A site made mostly of loops poses a mixed chemical problem. On the KaiC domain-containing protein from Candidatus Aenigmatarchaeota archaeon, nonpolar side chains lie among charges, hydroxyls and backbone amides, and a binder has to cover the former without leaving the latter deprived of both water and partners. Here a helical minibinder of 81 residues was varied one swap at a time, each trial being made on the working design, the best up to that point. The structures, and whether each swap helped or hurt binding, were computed predictions that no measurement confirmed.

Target sequence, possibly one domain of the protein: MPRMDGIERTPSGIKGLDTLLKGGFPKYSTILISGTPGTGKTILSIQFLVNGALEYKEKGVYISLEEDVNRIKKYMYTTFGWPLEELQKKGKLILVKSDIYDFEVFKNLIESNVEKIGAERIVIDPLTVISLFFERPLDIRRSLLDLDKLLKRLNCTTLLTCEIPEGTNAISSFGIEEFTCDGIILLSYFPGLSPRGITIRKMRATDHATEIYPFEIKSGKGIVVYPTEKLFK

Starting binder: GHRERLRRALRDLDDFNRDAGVDARDAEQFEDILRYLARISAQGVNIDFDATFNAIMIIFLPLGFTDREFAHLRRVLRQVV

In silico complex, binder last:
């Protein structure tokens, strides 16, 4: 394993998470944020971009494949005070929805928006919807490999959100994401129980145990991870 | 009572950890899970055990347990719920 001290990092800016990541995501890496519905995947990914813009002077692009971006801006502002509309007007973020189910158009949308503002952070949310671009499952697998090549070329740190169907034991939608991504973070929810759980399943050049750490989604703050606490206490 | 069920489940968990070759760190996590479930069950919390165990399975998939080993762990945790 490479030495952790020599690895350039992209800080998430999310309280407690950067401790688990030894300073942040490996720079220019692609990270899968996986979880069942309602575990906080979109919140984590938007917080990553907001923190980038506000704390680290790193511009970001958010690409929605499902939700309307105006609804996202309203929700995030109302719930967490995150000024997505202001940041977009200032050219610090781009939030855009991909409404055209054509993979080449989608790739061009990513590349053009990254170049337009000089972005260093990308979020694609949710990656799961990419299946709508294709008739055949083999084409989905090929597209994920092509997407990885594009993202690596863009010199950005990227989060990809992925919804796990309830009642399955899978950690990704298509079974290939975990092999092409540099990292995998799992968000877990235990109905009627304690705080949510976060697990770092994989992270290139980072030697972490597979332990579960508690996190909360706090109004006015966003995700807060507690890296020194036990989830089941 | 609850204390006796917990004692039996802890013994069965020790057997599971040994039989499945679980290292000390993961064994500690399983004990923490067992004790937590026992505590909240004793407090009268209505636990959706199937959903809870499915989340546990997903978290511990990298350990490479067989279906038989997951079934064993399920039976151990079920004792206190």
């Amino acid at each position: 394993m490479p030495r952790m001290d020599g690895i350039e990092r992209t800080p998430s800016g999310i309280k407690g998470l950067d401790t688990l990541l030894k300073g942040g995501f490996p720079k220019y890496s692609t990270i899968l944020i996986s979880g069942t519905p309602g575990t906080g995947k979109t919140i984590l990914s938007i917080q990553f971009l907001v923190n980038g813009a506000l704390e680290y002077k790193e511009k970001g692009v958010y690409i929605s494949l499902e939700e309307d971006v105006n609804r996202i801006k309203k929700y995030m502002y109302t719930t967490f005070g995150w000024p997505l509309e202001e940041l977009q007007k200032k050219g610090k973020l781009i939030l855009v929805k991909s409404d055209i189910y054509d993979f080449e158009v989608f790739k061009n949308l990513i590349e053009s928006n990254v170049e337009k503002i000089g972005a260093e952070r990308i979020v694609i949310d949710p990656l799961t919807v990419i299946s709508l671009f294709f008739e055949r499952p083999l084409d989905i697998r090929r597209s994920l490999l092509d997407l990885d090549k594009l993202l690596k070329r863009l010199n950005c740190t990227t989060l990809l959100t992925c919804e796990i169907p309830e009642g399955t034991n899978a950690i990704s939608s298509f079974g290939i994401e975990e092999f092409t991504c540099d990292g995998i973070i799992l968000l877990s929810y235990f109905p009627g129980l304690s705080p949510r759980g976060i697990t770092i399943r994989k992270m290139r050049a980072t030697d972490h145990a597979t332990e579960i750490y508690p996190f909360e989604i706090k109004s006015g703050k966003g995700i807060v991870v507690y890296p020194t606490e036990k989830l089941f206490k | 009572g609850h204390r006796e069920r917990l004692r039996r489940a802890l013994r069965d968990l020790d057997d599971f950890n040994r039989d499945a070759g679980v290292d000390a760190r993961d064994a500690e996590q399983f004990e923490d899970i067992l004790r937590y479930l026992a505590r909240i069950s004793a407090q009268g919390v209505n636990i959706d055990f199937d959903a809870t165990f499915n989340a546990i399975m997903i978290i511990f998939l990298p350990l490479g347990f067989t279906d038989r080993e997951f079934a064993h762990l399920r039976r151990v945790l079920r004792q206190v719920v």

The binder met the target through its second and third helices. Helix 2 lay against target L193, E211 and the segment from K230 to K233. Helix 3 crossed target strand residues L186 and R201 and loop residues including F190 and I212.

## Trial 1: P62D

The swap P62D in helix 3 left predicted binding about the same. Proline had rested against target R201, and aspartate kept that contact while adding a salt bridge. Binder R25 also gained a hydrogen bond to target T210. The cost of stripping water from the charges may have cancelled their attraction. The start remained the working design.

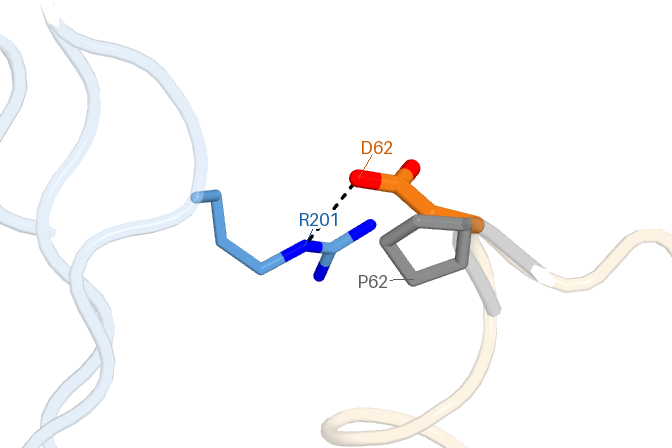
P62D beside target R201, with the old side chain in gray, the new one in orange and target residues in blue. Here and below, any dashes link polar atoms that lie close in one sampled model; only those that persist from model to model count as bonds in the text.

## Trial 2: I59Q

I59Q, also in helix 3, ranked worse and was dropped. Isoleucine had nestled among target L186, F190 and I212, whereas the glutamine variant could not be placed reliably on the target. A polar amide was probably a poor substitute for a branched hydrocarbon among these nonpolar neighbors.

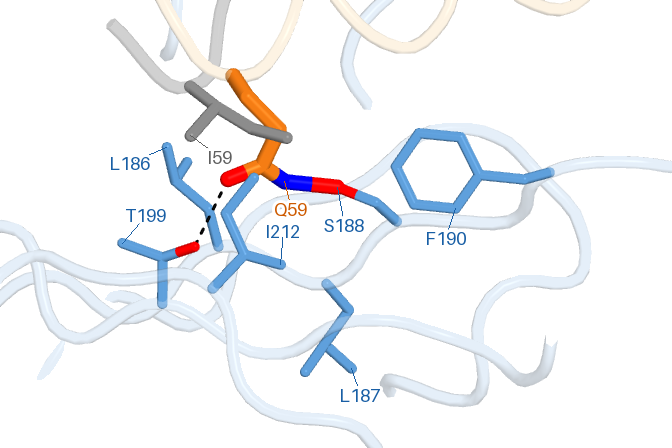
I59Q with target L186, L187, S188, F190, T199 and I212.

## Trial 3: I59M

I59M was predicted to impair binding, so isoleucine stayed. The variant's position was too uncertain to tell whether the contacts with target L186, F190 and I212 survived. Because methionine is also nonpolar, the result suggested that shape mattered too: its longer, unbranched chain has more freedom to lose on binding.

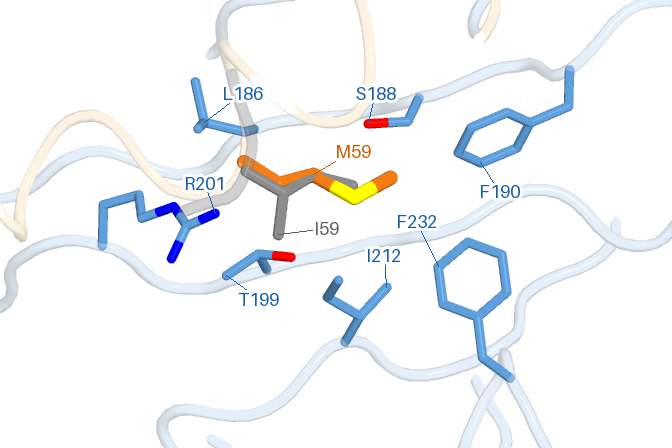
I59M among target residues including L186, F190, I212 and F232.

## Trial 4: A55E

With A55E in helix 3, the binder ranked better. Alanine had simply touched target F190. Glutamate preserved that contact and reached target T36 with a hydrogen bond, while binder I47 came to rest on target L193. Glutamate seemed to suit this mixed surface, offering methylene groups to the ring and a carboxylate to a polar partner beyond it. The variant became the working design.

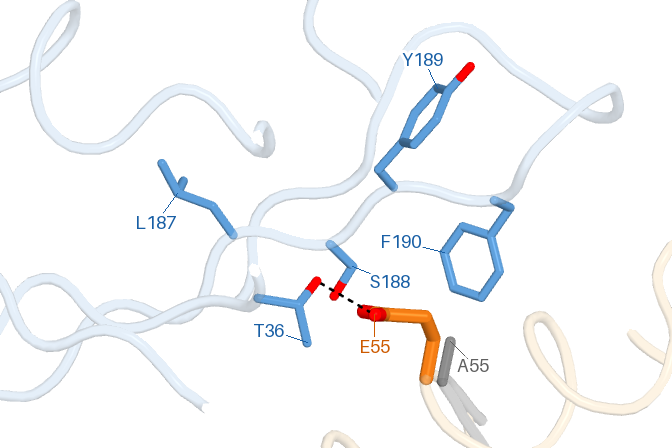
A55E with target T36, L187, S188, Y189 and F190.

## Trial 5: V45Y

V45Y, in the loop between helices 2 and 3, made little difference to the ranking and was not kept. Valine had only grazed target G192, and tyrosine found no lasting partner. Elsewhere, binder A51 gained contact with target P191 as binder I47 left target L193. The larger side chain apparently had nothing to cover.

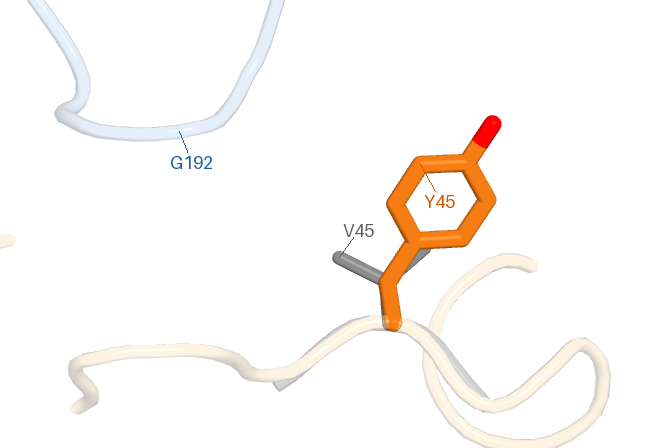
V45Y near target G192.

## Trial 6: P62D

Repeated on the design carrying E55, P62D again ranked about level and was set aside. Aspartate once more added a salt bridge to proline's contact with target R201, and binder I47 lost touch with target L193. In two backgrounds, then, a plausible charge pair had brought no predicted benefit.

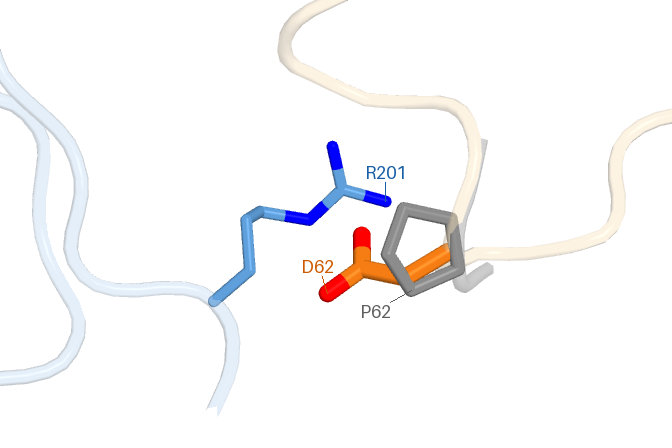
P62D next to target R201.

## Trial 7: N54L

N54L in helix 3 was predicted to impair binding severely and was discarded. Asparagine had made only glancing contact with target G167 and T168, yet the leucine variant had no dependable placement. Those slight contacts did not explain so large a loss, although a polar side chain may be easier to accommodate beside this loop.

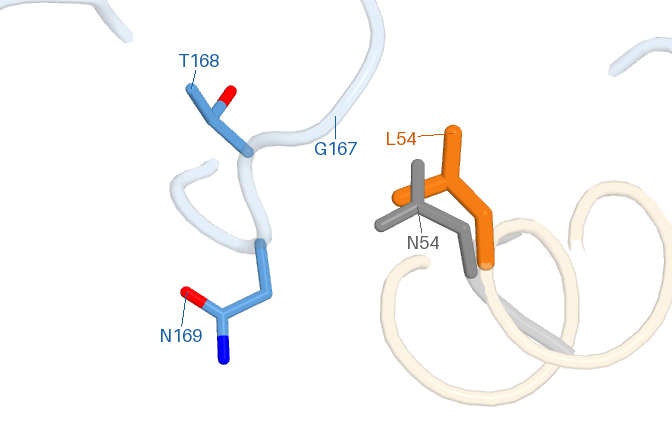
N54L, laid onto the earlier design's pose, with target G167, T168 and N169.

## Trial 8: I59R

I59R ranked worse than the working design. There, isoleucine touched target L186, S188, F190 and I212, and its backbone hydrogen-bonded to target R201. Arginine retained L186 and I212 and formed hydrogen bonds to target T199 and the T210 backbone, but gave up S188 and F190. The backbone bonds from binder positions 58 and 59 to R201 also disappeared. The new bonds apparently did not repay these losses, and the swap was rejected.

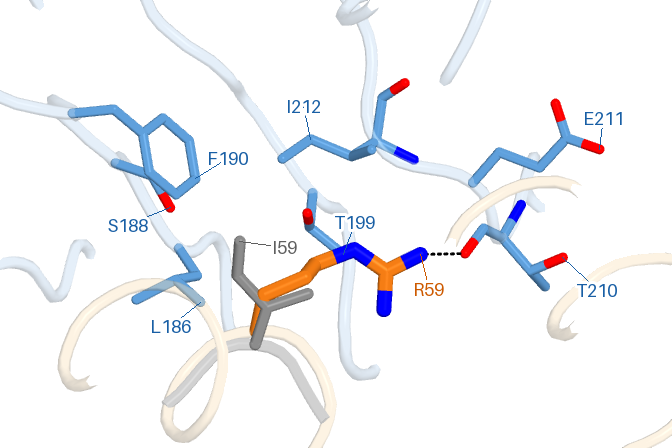
I59R with target residues including L186, F190, T199, T210 and I212.

## Trial 9: E55S

Shortening the side chain with E55S was predicted to impair binding. Serine still touched target F190, but exchanged the hydrogen bond to target T36 for one to the backbone of target Y189. Since both alanine and serine ranked below glutamate, its reach toward T36, or perhaps its charge, seemed to matter. E55 was retained.

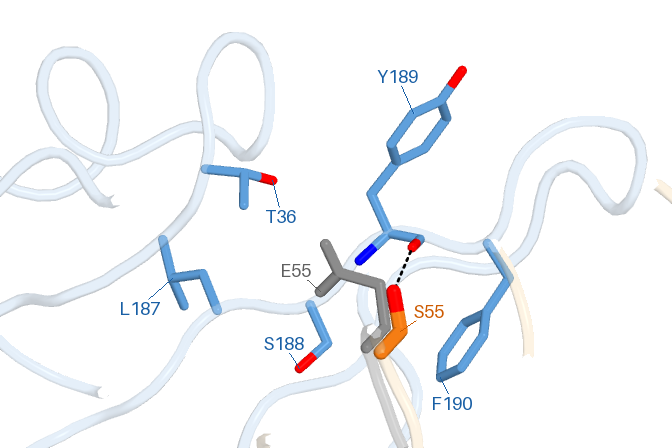
E55S with target T36 and the stretch from L187 to F190.

## Trial 10: Q29L

Q29L in helix 2 ranked far worse and went no further. Glutamine had lain against target E211, and with leucine no trustworthy arrangement of the complex emerged. A hydrocarbon here may have screened the carboxylate from water while offering no polar partner in return.

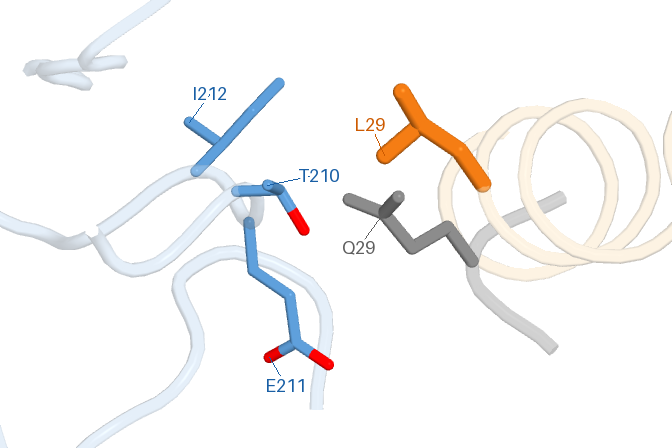
Q29L beside target T210, E211 and I212.

## Trial 11: R39K

Predicted binding was essentially unchanged by R39K in helix 2. Arginine only brushed target K233 in the working design, whereas lysine donated a hydrogen bond to its backbone. Arginine had made such a bond in the starting complex, so the two cations appeared interchangeable. The working design kept R39.

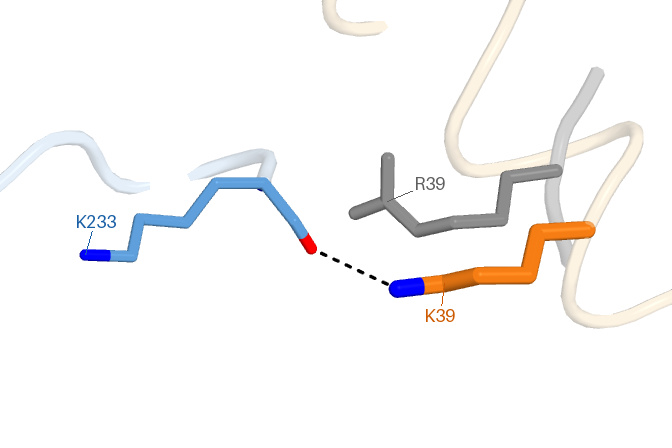
R39K near target K233.

## Trial 12: F60Y

Adding a hydroxyl through F60Y in helix 3 made the design rank far worse. Phenylalanine had leaned on target I212, but the tyrosine variant could not be positioned with confidence. The hydroxyl may have lacked room or a hydrogen-bond partner, either at the interface or within the binder. F60 stayed.

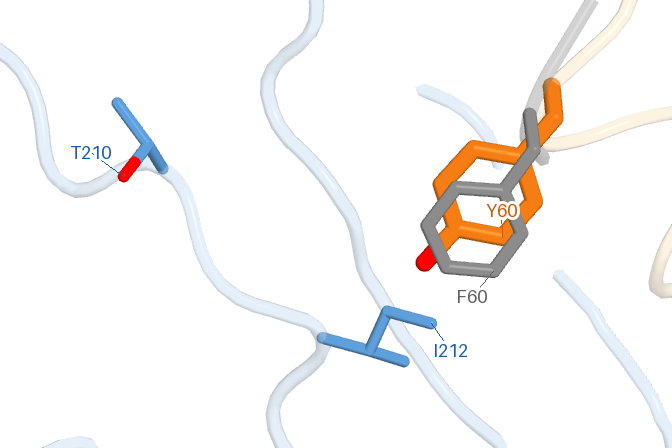
F60Y with target T210 and I212.

## Trial 13: Y36F

Removing a hydroxyl through Y36F in helix 2 had no clear effect on rank. The ring still covered target L193 and F232, although hydrogen bonds to target S194 and the L193 backbone were lost, as was the contact of binder I40 with L193. The ring therefore seemed to supply most of this residue's contribution. The swap was not carried forward.

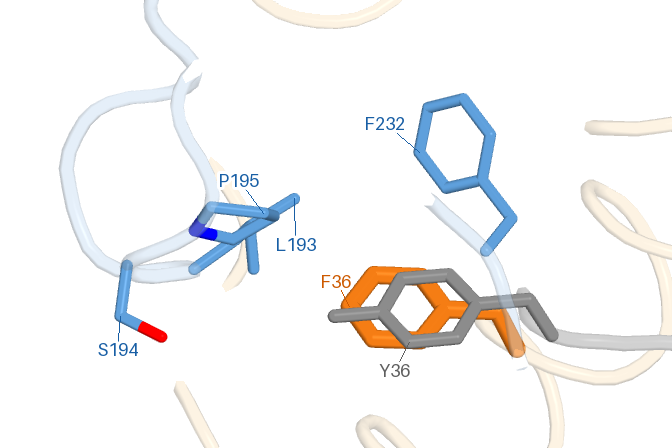
Y36F with target L193, S194, P195 and F232.

## Trial 14: I59H

I59H was predicted to impair binding and was not adopted. Histidine kept contact with target L186, S188 and I212 and hydrogen-bonded to target S188 and T199. It lost target F190, which binder I56 now touched, and the backbone bonds from binder positions 58 and 59 to target R201 vanished. Taken with glutamine, methionine and arginine, this suggested that isoleucine's compact, nonpolar shape seated the helix best.

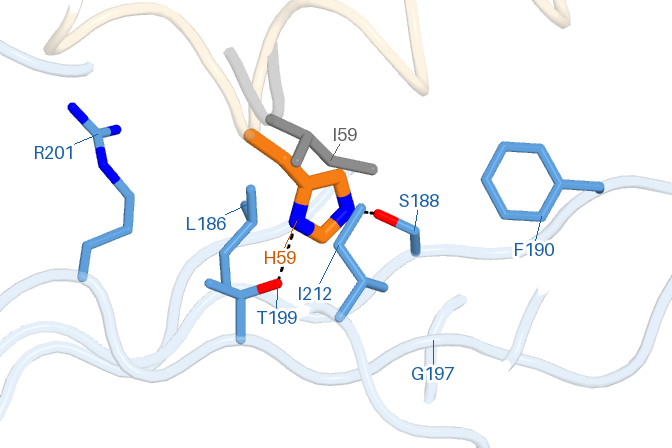
I59H among target residues including L186, S188, F190, T199 and R201.

## Trial 15: E28Y

The helix 2 swap E28Y ranked worse, leaving the working design as it was. Glutamate had only marginal contact with target K230, though the two had formed a salt bridge in the starting complex. Tyrosine made no persistent contact. The loss of charge attraction, which does not require close packing, was a plausible cause.

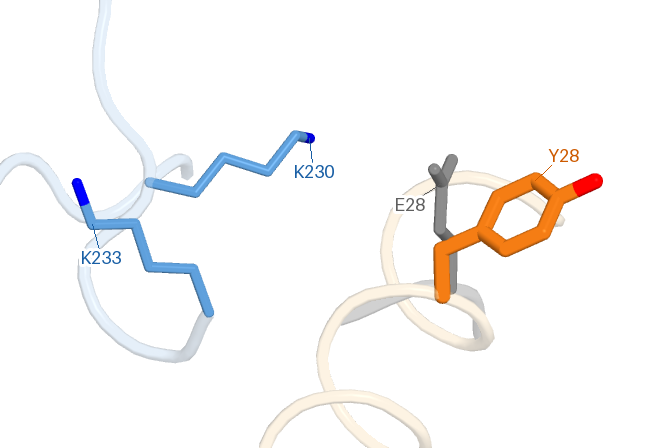
E28Y near target K230 and K233.

## Trial 16: R39P

R39P was predicted to impair binding greatly and was abandoned. Arginine had scarcely reached target K233, but with proline the binder's placement became uncertain. Proline lacks the amide hydrogen that a helix uses to bond along its length. Given that lysine had been tolerated, distortion of helix 2 was a likelier cause than the lost contact.

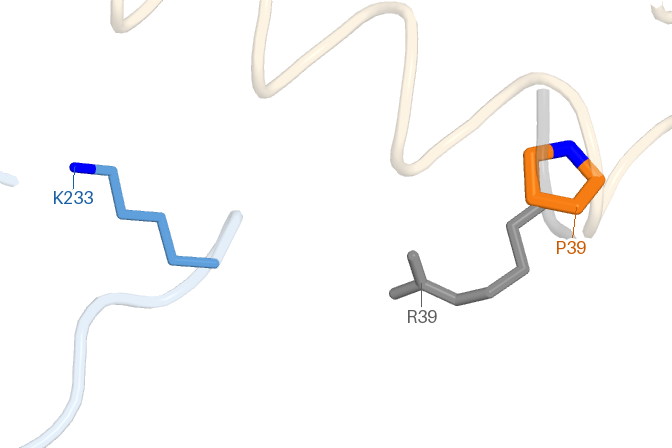
R39P beside target K233.

## Trial 17: Q29K

Q29K was predicted to improve binding and joined E55 in the working design. Whereas glutamine had rested on target E211, lysine only skimmed target T210 and E211. Binder A51 gained contact with target P191, and binder I47 lost target L193. These contacts did not account for the gain, but a positive charge near E211 could have helped, consistent with leucine's poor showing at this position.

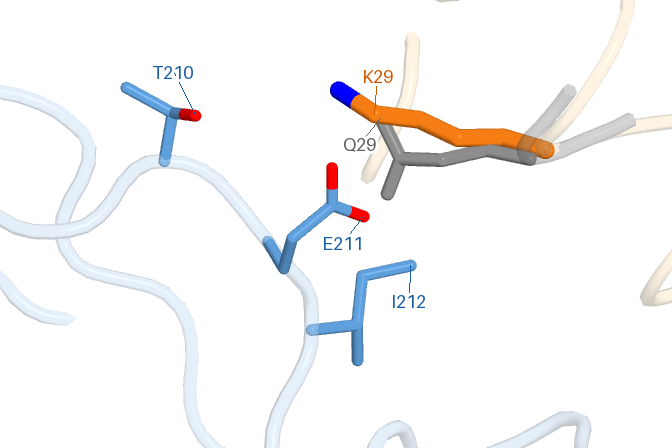
Q29K with target T210, E211 and I212.

## Trial 18: T52F

T52F in helix 3 ranked better and was kept. Threonine had reached only target F190, while phenylalanine spanned target F190, L193 and F232, probably burying more nonpolar surface. Elsewhere, binder D26 and K29 gained hydrogen bonds to target T210, K29 settled against target E211, and binder D32 lost contact with F232. Some of the benefit may have come from these adjustments.

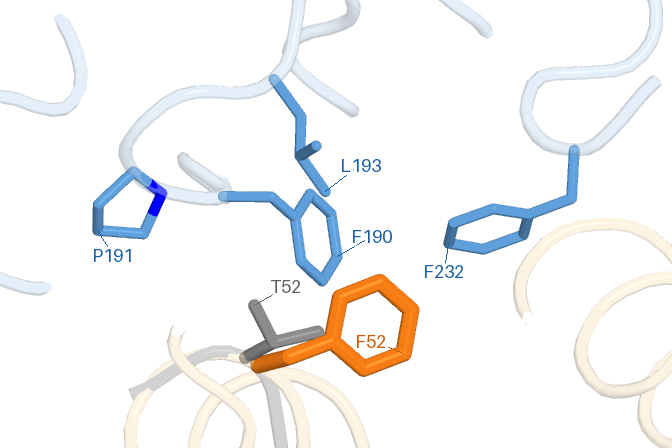
T52F with target F190, P191, L193 and F232.

## The final design and the site's preferences

The best design overall carried Q29K/T52F/A55E and ranked far better than the start. Its interface was predicted with confidence and included a salt bridge between binder K29 and target E211.

Final binder: GHRERLRRALRDLDDFNRDAGVDARDAEKFEDILRYLARISAQGVNIDFDAFFNEIMIIFLPLGFTDREFAHLRRVLRQVV

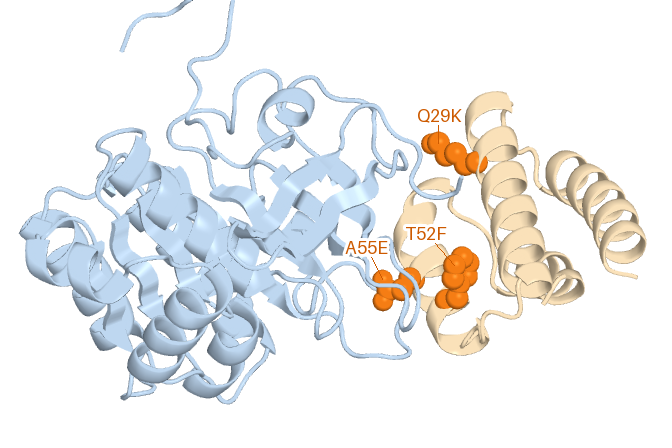
The whole final complex, with the target in pale blue, the binder in pale orange and side chains that differ from the start as orange spheres.

The predictions favored a closely fitted nonpolar center. On the binder, this meant phenylalanine at 52 to span target F190, L193 and F232, isoleucine at 59 against target I212, and phenylalanine at 60. Either tyrosine or phenylalanine served at binder position 36, next to target F232. Backbone hydrogen bonds from binder I58 and I59 to target R201 accompanied this packing.

Around that center, the preferred binder side chains were long and charged: glutamate at 55 to reach target T36, lysine at 29 near target T210 and E211, and glutamate at 28 near target K230. Asparagine was preferred to leucine at binder position 54, and either arginine or lysine suited 39.

The swaps to avoid were those that put a polar or more flexible residue at 59, a hydroxyl on the ring at 60, a short side chain at 55, leucine at 29 or 54, tyrosine at 28, or proline at 39. An added polar contact was not enough in itself, since the salt bridge at 62 left predicted binding level, and the variants with new side-chain hydrogen bonds at 59 ranked below isoleucine.